# Designing an antibody Fv against a ParE toxin

Our target is the ParE toxin of a type II toxin-antitoxin system, parDE, from Weeksellaceae.

Target sequence: MFEIIWENQASEEFLEILEYWNNHNGSNSYSRKLFVEIKEAEELLEKNPEAGSETNFKKVKRLIILDNFSLFYTVSKKENYIYILSIWDNRRNPNLLNFK

Starting Fv, numbered sequentially along each chain: VH: EVQLQQSGVELVRAGSSVKMSCKASGYTFTDYLMNWVKQRPGQGLEWIGYNRPSRDTVTYNEKFKGKTTLTVDKSSNTAYMQLRSLTSEDSAVYFCARSDPSMIRKYMDYWGQGTTLTVSS VL: DIQMTQIPSSLSASLGDRVSISCRASQDIRYQLNWYQQKPDGTIKLLIYFSSHLQSGVPSRFSGSGSGTDYSLTISNLEQEDIATYFCQQYRSYPLTFGGGTKLEIK

The two are predicted to dock like this:
């Protein structure tokens, strides 16, 4: 079974999203929902690393989360790892997306 | 039902060692970290470290590296903690607690009942 | 190491009261804080994770709030079963560290 490794960029992006929603909604209901959806996405990828859609970035796949976010990842079959590269708000300018 | 069943009360002499166990059931043992936590009366809770069974690795709180050895037996879904060179400072209740290996889900959602260790001189 | 300071160390309240427990971190932990309940028999369970997210099966009279270095646990409509010691715990960085605990009693 694959192990999920969050790159530093992705971890910081996730915290920023949770902090933004906690501050702007006066409620943690959306951030709680996102937390659950990310947990479920990780579990899916651990069992089925090919579940995501192909992207224009070489070897990078994506899953859609809560309609508005993309979880970008790559699979290392040699290491048996899945690297989470970014969690991205799909409403942002796609030209700003960068994870080498 | 997730359950963590710890071994019974230990009464041991200072200077000896002890090995206590934590048997997991109700989930896939290798999917989670197994943490150990020390509770002395009036001292609160101290995190000792964890095993990562999926990778056969261990991480220690620096304070406990020379005192403890954390191991797992994947065939029996059991985690072990050995304490060596026991002193009265080691008298405490010790808990095992599982956590998710994801860096964003680091909470101990299920705990064992605790093992009481009393060190006598 | 991130030091966690919990106030008060003990608390006495009546059934039906609203009580709050304070937890302060020595540095910004960015909501990465859990709350645990230890019953008088010594058993421990998770109440709240990520500062304010209620664990499944925890009554809604429990709530968490805060940001930066200052966090709190609130119990509304206090019940007999809430007699326990409560601990906060940060997971921003290793080693994981706990507050000193707050012992709650019903008078």
């Amino acid at each position: 079974m694959f192990e999920i490794i969050w790159e530093n960029q992705a971890s910081e992006e996730f915290l920023e999203i949770l902090e933004y929603w906690n501050n702007h909604n006066g409620s943690n209901s959306y951030s709680r929902k996102l937390f659950v959806e990310i947990k479920e996405a990780e579990e899916l990828l651990e069992k089925n690393p090919e579940a995501g859609s192909e992207t224009n970035f070489k070897k990078v796949k994506r899953l859609i989360i809560l309609d508005n976010f993309s979880l970008f990842y790559t699979v290392s079959k040699k290491e048996n790892y899945i690297y989470i590269l970014s969690i991205w708000d799909n409403r942002r300018n796609p030209n700003l997306l960068n994870f080498k | 039902e997730v359950q963590l069943q710890q071994s019974g009360v230990e009464l041991v002499r200072a200077g000896s060692s002890v090995k206590m166990s934590c048997k997991a059931s109700g989930y896939t043992f290798t999917d989670y970290l197994m943490n150990w936590v020390k509770q002395r009366p009036g001292q609160g809770l101290e995190w000792i470290g964890y095993n990562r069974p999926s990778r056969d690795t261990v991480t220690y709180n620096e304070k406990f590296k020379g005192k403890t050895t954390l191991t797992v037996d994947k065939s029996s879904n059991t985690a072990y903690m050995q304490l060596r060179s026991l002193t009265s400072e080691d008298s405490a209740v010790y808990f095992c607690a599982r956590s998710d290996p994801s860096m964003i889900r680091k909470y101990m959602d299920y705990w064992g009942q605790g093992t009481t260790l009393t060190v006598s001189s | 190491d991130i030091q966690m300071t919990q106030i008060p160390s003990s608390l006495s309240a009546s059934l039906g009261d609203r009580v709050s427990i304070s937890c302060r971190a020595s540095q910004d932990i960015r909501y990465q804080l859990n709350w645990y309940q230890q019953k008088p028999d010594g058993t421990i369970k998770l109440l709240i994770y990520f500062s304010s997210h209620l664990q499944s099966g925890v009554p809604s009279r429990f709530s968490g709030s805060g940001s930066g270095t200052d966090y709190s646990l609130t119990i509304s409509n206090l019940e007999q079963e809430d007699i326990a010691t409560y601990f906060c715990q940060q997971y921003r960085s290793y080693p994981l560290t706990f507050g000193g605990g707050t012992k709650l009693e019903i008078k």

Every structure and every effect on binding that we discuss is computed rather than measured.

## 1. VH R55K and VL Y31T

In the starting design, our current lead, VH Arg55 forms a salt bridge with target Glu3, rests against Tyr81 and hydrogen-bonds to the Asn80 backbone. VL Tyr31 touches target Glu19 and hydrogen-bonds to Asn23.

This variant is predicted to associate with the target less readily than the current lead, which stays. No reliable pose emerges, so contacts cannot tell us why.

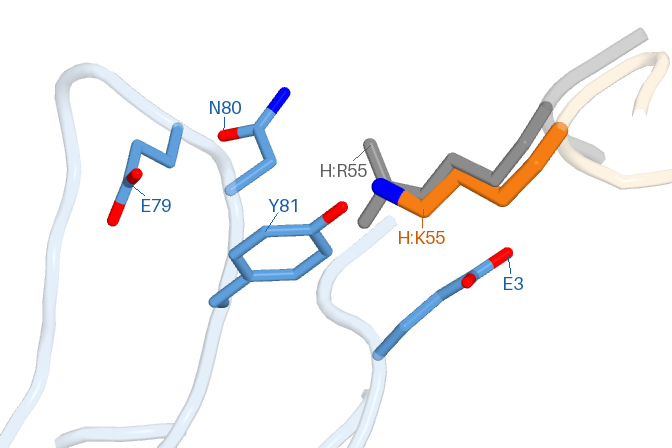
VH R55K near target Glu3, Asn80 and Tyr81, with the old side chain gray, the new one orange and target residues blue. The close-ups each come from a single predicted structure, whose polar contacts are dashed; the description keeps to bonds found in a majority of the models.

## 2. VH P101R and VH I104V

Now to CDR-H3. VH Pro101 makes no lasting contact, while VH Ile104 sits against target Trp6 and Phe14.

In the modelled complex, this is a strongly affinity-enhancing change, and we carry both mutations forward. VH Arg101 forms salt bridges with target Glu3 and Glu46, and VH Val104 keeps the aromatic contacts. Charge pairing may help, as may a smaller hydrophobic side chain, but we cannot separate them.

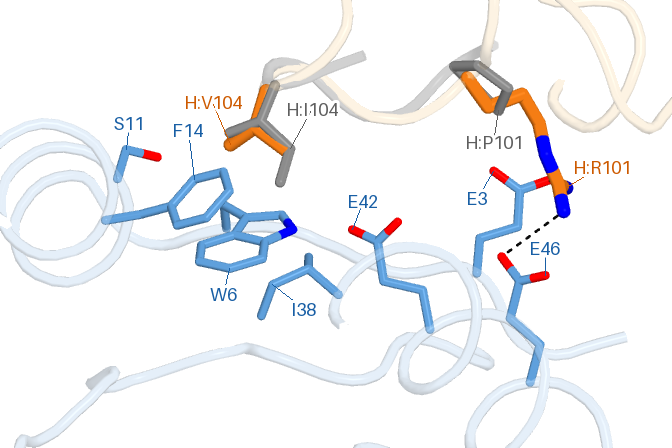
VH P101R and I104V among target Glu3, Trp6, Phe14 and Glu46.

## 3. VH S54N and VL S52R

Both serines make hydrogen bonds: VH Ser54 with target Glu3, and VL Ser52 with target Asn28.

Predicted affinity decreases relative to the current lead, so we keep neither mutation. VH Asn54 still bonds to Glu3, but VL Arg52 merely leans on Asn28. Lost hydrogen bonding there is one possible cost.

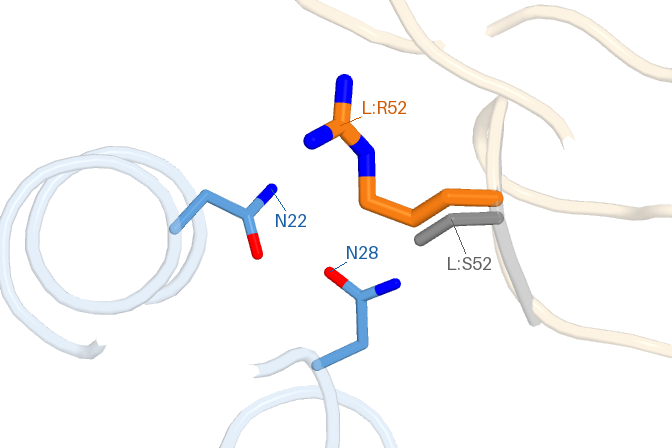
VL S52R beside target Asn22 and Asn28.

## 4. VH V104L and VL R30K

VH Val104 touches target Trp6 and Phe14. VL Arg30 pairs with target Glu12 and Glu19 and lies against Leu15.

We expect this variant to associate about as readily as the current lead, which stays. VH Leu104 additionally reaches target Ser11, while VL Lys30 loses Glu19. The effects may cancel, or both may be small.

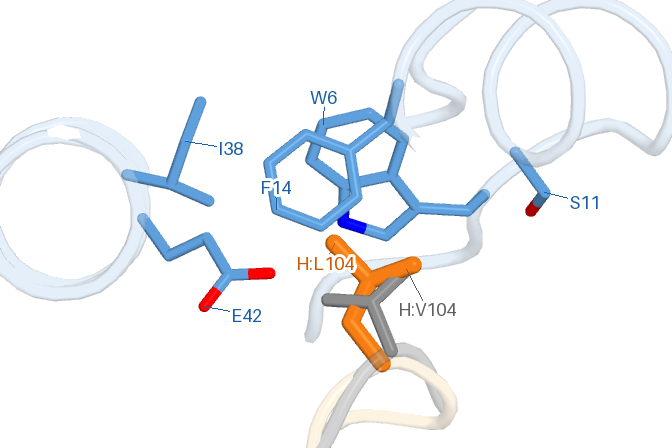
VH V104L near target Trp6, Ser11 and Phe14.

## 5. VH R101Y and VL Y49Q

VH Arg101 pairs with target Glu3 and Glu46, and the framework residue VL Tyr49 rests on target Phe35.

The computed change is strongly affinity-reducing, and we discard it. VH Tyr101 hydrogen-bonds to Glu46 but cannot form salt bridges, and VL Gln49 only grazes Phe35. Losing aromatic cover on Phe35 could matter, as could placing a bulky neutral ring among acids.

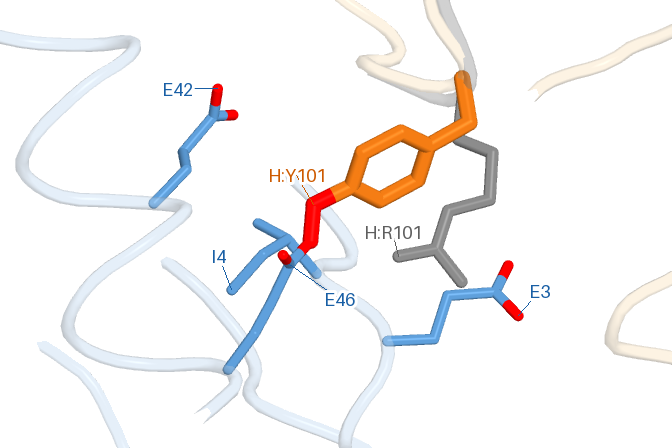
VH R101Y near target Glu3, Glu42 and Glu46.

## 6. VH S54T and VL Y31D

VH Ser54 hydrogen-bonds to target Glu3. VL Tyr31 lies along target Glu19 and Asn22 and bonds to Asn23.

Predicted affinity falls sharply, so the current lead stands. The pose is uncertain, but aspartate near Glu19 may be repelled, and it offers no ring for packing.

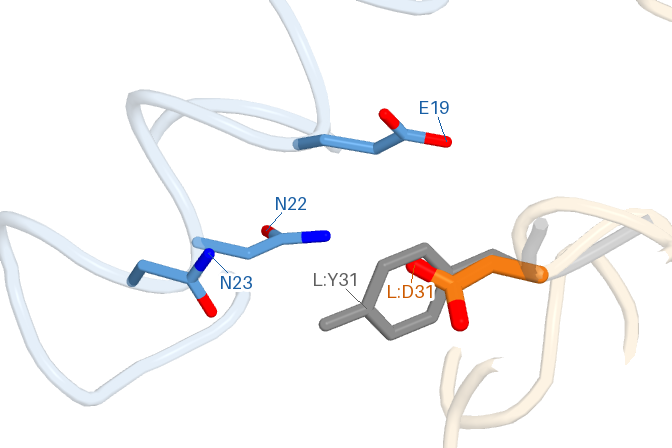
VL Y31D beside target Glu19, Asn22 and Asn23.

## 7. VL S52F and VL H53I

These are neighbours in CDR-L2. VL Ser52 hydrogen-bonds to target Asn28, while VL His53 touches target Asn28, Ser31, Arg32 and Phe35, with a hydrogen bond to Ser31.

This variant is predicted to associate more readily, and it becomes the current lead. VL Phe52 spreads over Asn28, Ser31 and Arg32, and VL Ile53 meets Arg32 and Phe35. Together they seem to gain more from nonpolar packing along this helix than they give up in hydrogen bonds.

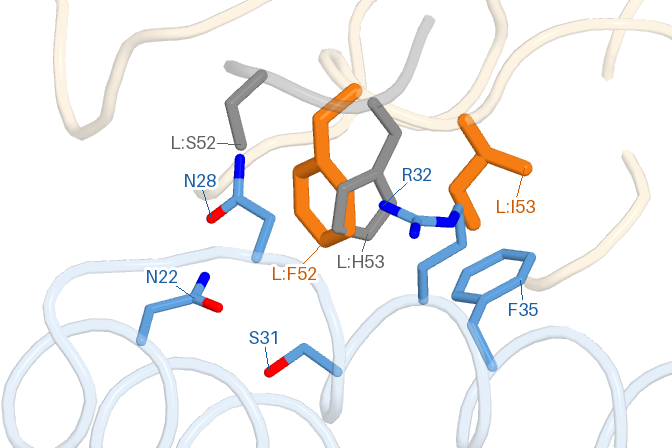
VL S52F and H53I along target Asn28, Ser31, Arg32 and Phe35.

## 8. VH D31E and VH R101G

VH Asp31 touches target Met1, and VH Arg101 now pairs only with target Glu3.

In the modelled complex the change is roughly affinity-neutral, and we leave it behind. VH Glu31 still touches Met1, while VH Gly101 makes no lasting contact. That salt bridge looks dispensable here, perhaps because other binder residues also engage Glu3.

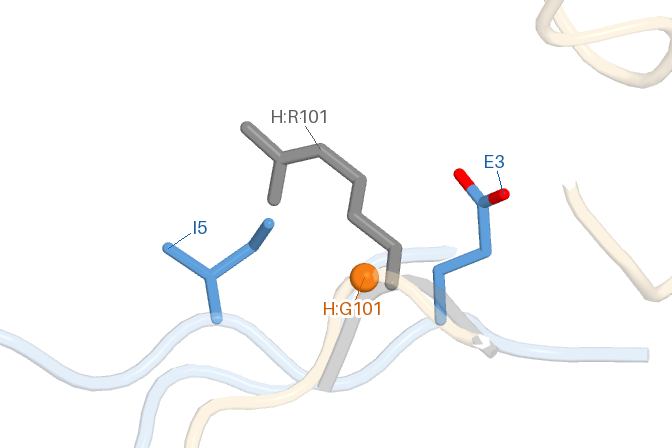
VH R101G near target Glu3 and Ile5.

## 9. VH R105K and VL Y91F

VH Arg105 lies against target Lys39 and pairs with Glu42 and Glu46. VL Tyr91 has no consistent partner on the target.

Predicted affinity increases, and both mutations join the current lead. VH Lys105 keeps the same partners, and VL Phe91 still has none. Elsewhere, VH Met103 reaches target Leu15, and hydrogen bonds form from VH Tyr107 to target Lys39 and from VH Arg55 to target Tyr81. The benefit may therefore be indirect.

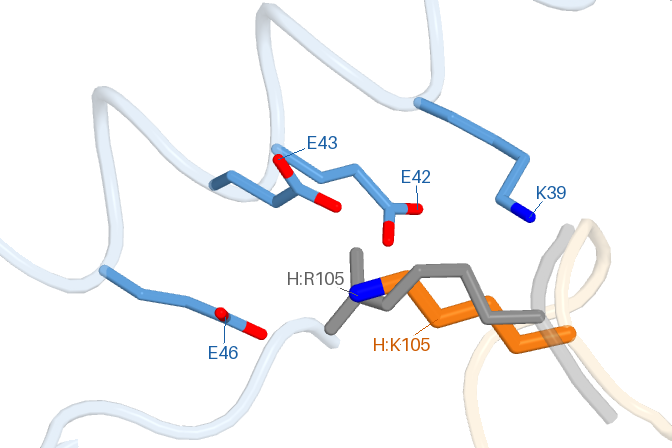
VH R105K among target Lys39, Glu42, Glu43 and Glu46.

## 10. VH M103F and VH V104I

VH Met103 covers target Trp6, Ser11, Phe14 and Leu15. VH Val104 meets target Trp6, Phe14, Phe35 and Lys39.

This variant is computed to associate about as readily as the current lead, which stays. VH Ile104 adds target Ile38 and Glu42, but VH Phe103 loses Phe14, and some polar contacts disappear elsewhere. Extra bulk seems tolerated without being rewarded.

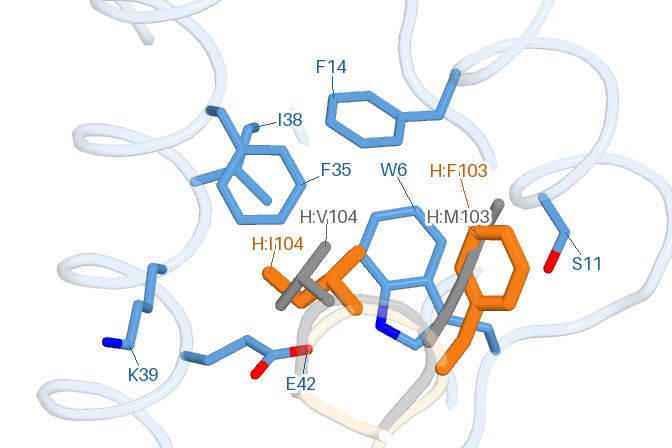
VH M103F and V104I among target Trp6, Phe14, Phe35 and Ile38.

## 11. VH K105Q and VL F50P

VH Lys105 pairs with target Glu42 and Glu46, while VL Phe50 nestles against target Leu15, Leu18 and Phe35.

The prediction is a strongly affinity-reducing change, which we drop. The pose shifts, VH Gln105 only brushes Phe35, and VL Pro50 loses the leucines. Removing a complementary charge and removing a hydrophobic ring could each be costly.

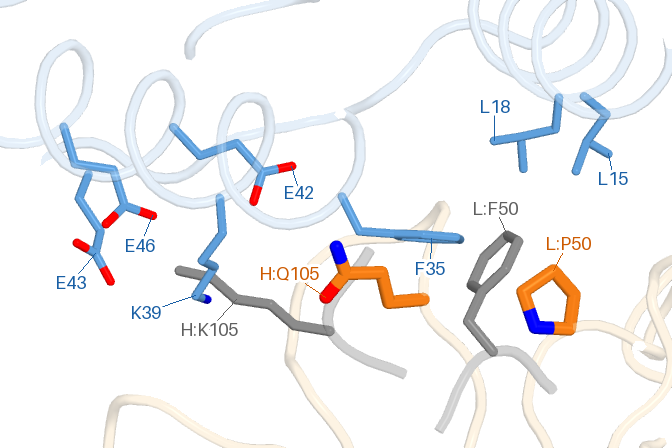
VH K105Q and VL F50P with target Leu15, Leu18, Phe35, Glu42 and Glu46.

## 12. VH S54G and VH Y107H

VH Ser54 hydrogen-bonds to target Glu3, and VH Tyr107 does the same with target Lys39.

Computed affinity decreases, so we keep the current lead. Neither replacement holds a steady contact, which suggests that at least one of those bonds is useful.

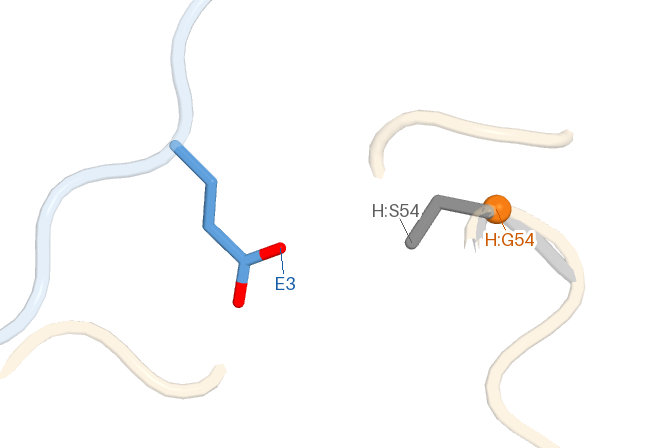
VH S54G beside target Glu3.

## 13. VL Y31F and VL R92K

VL Tyr31 now rests on target Leu18 and Glu19 and hydrogen-bonds to Asn22. VL Arg92 pairs with target Glu12.

We expect this variant to associate about as readily as the current lead, and we do not adopt it. VL Phe31 keeps the packing without the hydrogen bond, and VL Lys92 lets go of Glu12. So the ring at VL 31 probably matters more than its hydroxyl, and the VL 92 salt bridge seems optional.

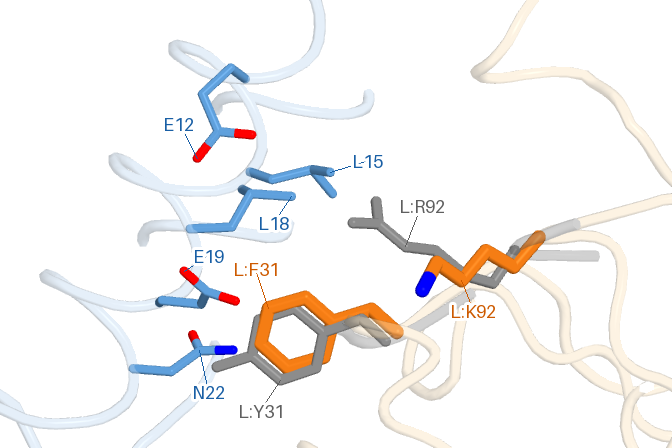
VL Y31F and R92K near target Glu12, Leu18, Glu19 and Asn22.

## 14. VH M103F and VL F52D

VH Met103 touches target Trp6, Ser11, Phe14 and Leu15, and VL Phe52 covers target Asn28, Ser31 and Arg32.

In the modelled complex this change is affinity-reducing, and we set it aside. VH Phe103 keeps those partners. VL Asp52 hydrogen-bonds to Asn28 and forms a salt bridge with Arg32, but VL Ile53 loses Arg32. Since VH M103F seems tolerated in variant 10, lost packing in CDR-L2 is the likelier cause.

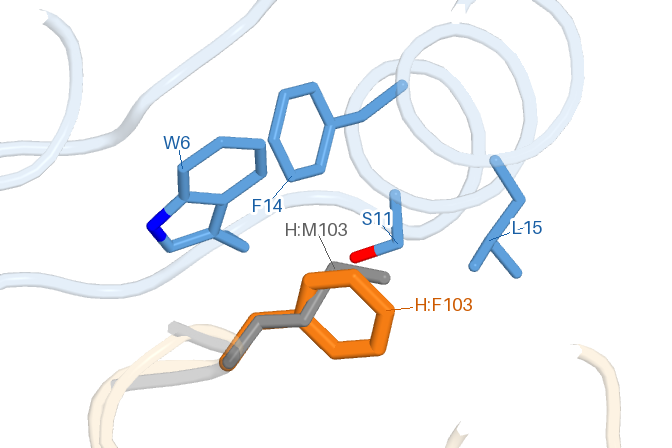
VH M103F among target Trp6, Ser11, Phe14 and Leu15.

## 15. VH D31V and VL I53D

VH Asp31 touches target Met1, and VL Ile53 sits against target Arg32 and Phe35.

Predicted affinity decreases, and the current lead stays. VL Asp53 gains a salt bridge with Arg32, but VH Val31 leaves Met1, VL Tyr49 leaves Phe35, and VH Tyr107 loses its bond to target Lys39. A carboxylate beside a hydrophobic ring may pay more to shed water than the salt bridge returns.

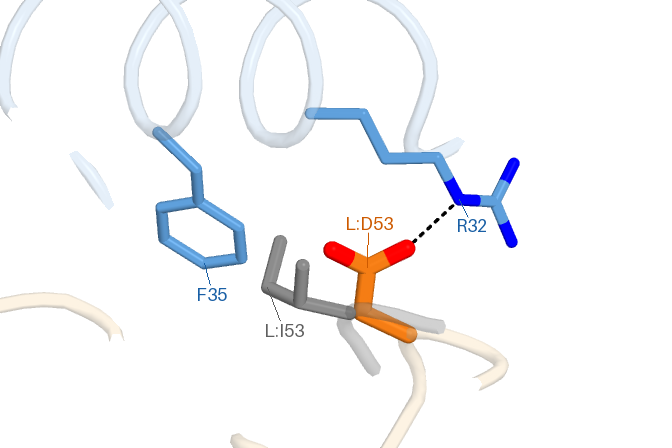
VL I53D beside target Arg32 and Phe35.

## 16. VL R30N and VL F52V

VL Arg30 pairs with target Glu12 and Glu19 and touches Leu15. VL Phe52 lies over target Asn28, Ser31 and Arg32.

This variant is predicted to associate far less readily than the current lead, and we discard it. Without a trustworthy pose, we can only suspect the lost charge, the smaller packing surface, or both.

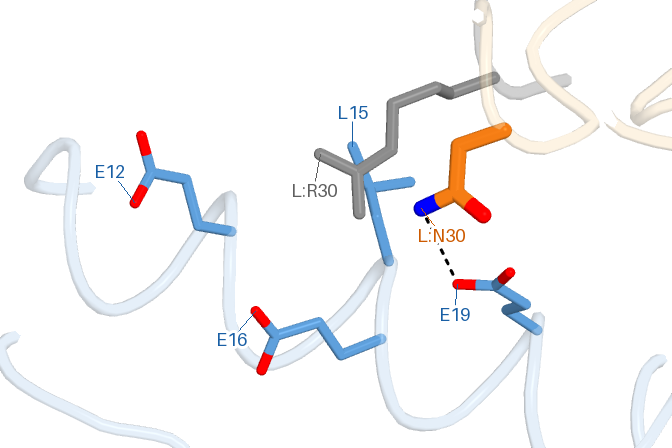
VL R30N near target Glu12, Leu15, Glu16 and Glu19.

## 17. VH R55F and VL Y31K

VH Arg55 pairs with target Glu3 and hydrogen-bonds to Tyr81 and the Glu79 backbone. VL Tyr31 contacts target Leu18, Glu19 and Asn22.

The computed change is strongly affinity-reducing, so the current lead stands. No dependable pose explains it, though phenylalanine cannot make arginine's polar contacts, and lysine lacks tyrosine's flat face.

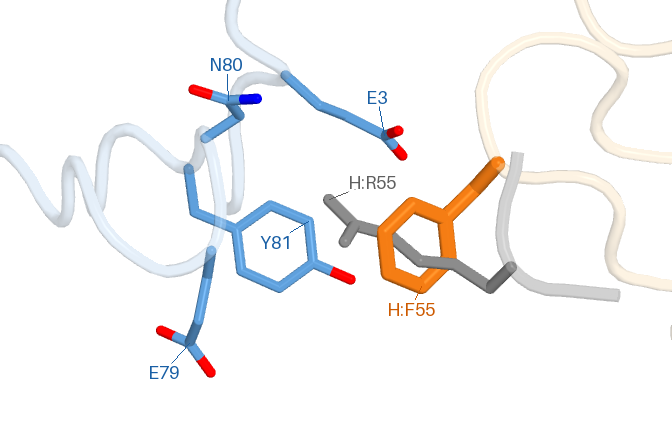
VH R55F near target Glu3, Glu79 and Tyr81.

## What this target wants from a binder

Our best design is variant 9, predicted to bind far better than the start. It carries VH P101R, I104V and R105K, with VL S52F, H53I and Y91F.

Final Fv: VH: EVQLQQSGVELVRAGSSVKMSCKASGYTFTDYLMNWVKQRPGQGLEWIGYNRPSRDTVTYNEKFKGKTTLTVDKSSNTAYMQLRSLTSEDSAVYFCARSDRSMVKKYMDYWGQGTTLTVSS VL: DIQMTQIPSSLSASLGDRVSISCRASQDIRYQLNWYQQKPDGTIKLLIYFSFILQSGVPSRFSGSGSGTDYSLTISNLEQEDIATYFCQQFRSYPLTFGGGTKLEIK

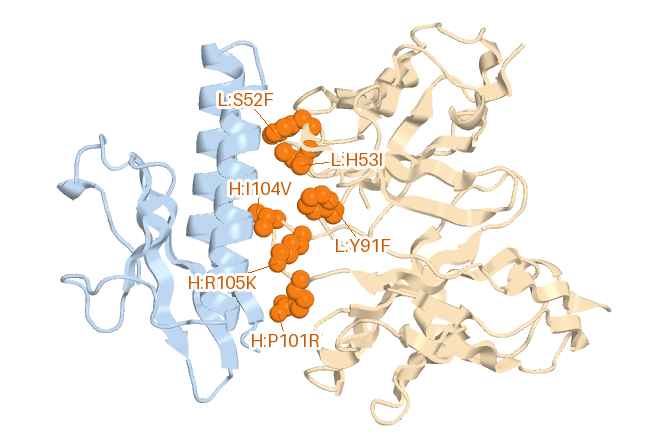
The whole final complex, with the target pale blue, the binder pale orange and side chains that differ from the start as orange spheres.

Because the mutations come in pairs, our advice on single positions is inference. The predictions favor hydrophobic cover for target Trp6, Phe14, Leu15, Leu18 and Phe35, supplied by VH Met103 and Val104 and by VL Tyr49 and Phe50. Somewhat larger hydrophobic residues seem acceptable at VH 103 and 104. The predictions also favor an aromatic ring at VL 31, and VL Phe52 with Ile53 around target Arg32.

For the target's acids, they favor positive side chains: VH 52 and 55 at Glu3, VH 105 at Glu42 and Glu46, and VL 30 at Glu12. The hydroxyls of VH Ser54 and Tyr107 appear worth keeping, while the arginines at VH 101 and VL 92 seem less important.

Finally, the predictions argue against neutralizing VH 55, VH 105 or VL 30, stripping the rings from VL 31, 49, 50 or 52, and putting charge at VL 52 or 53, even where it makes a new salt bridge.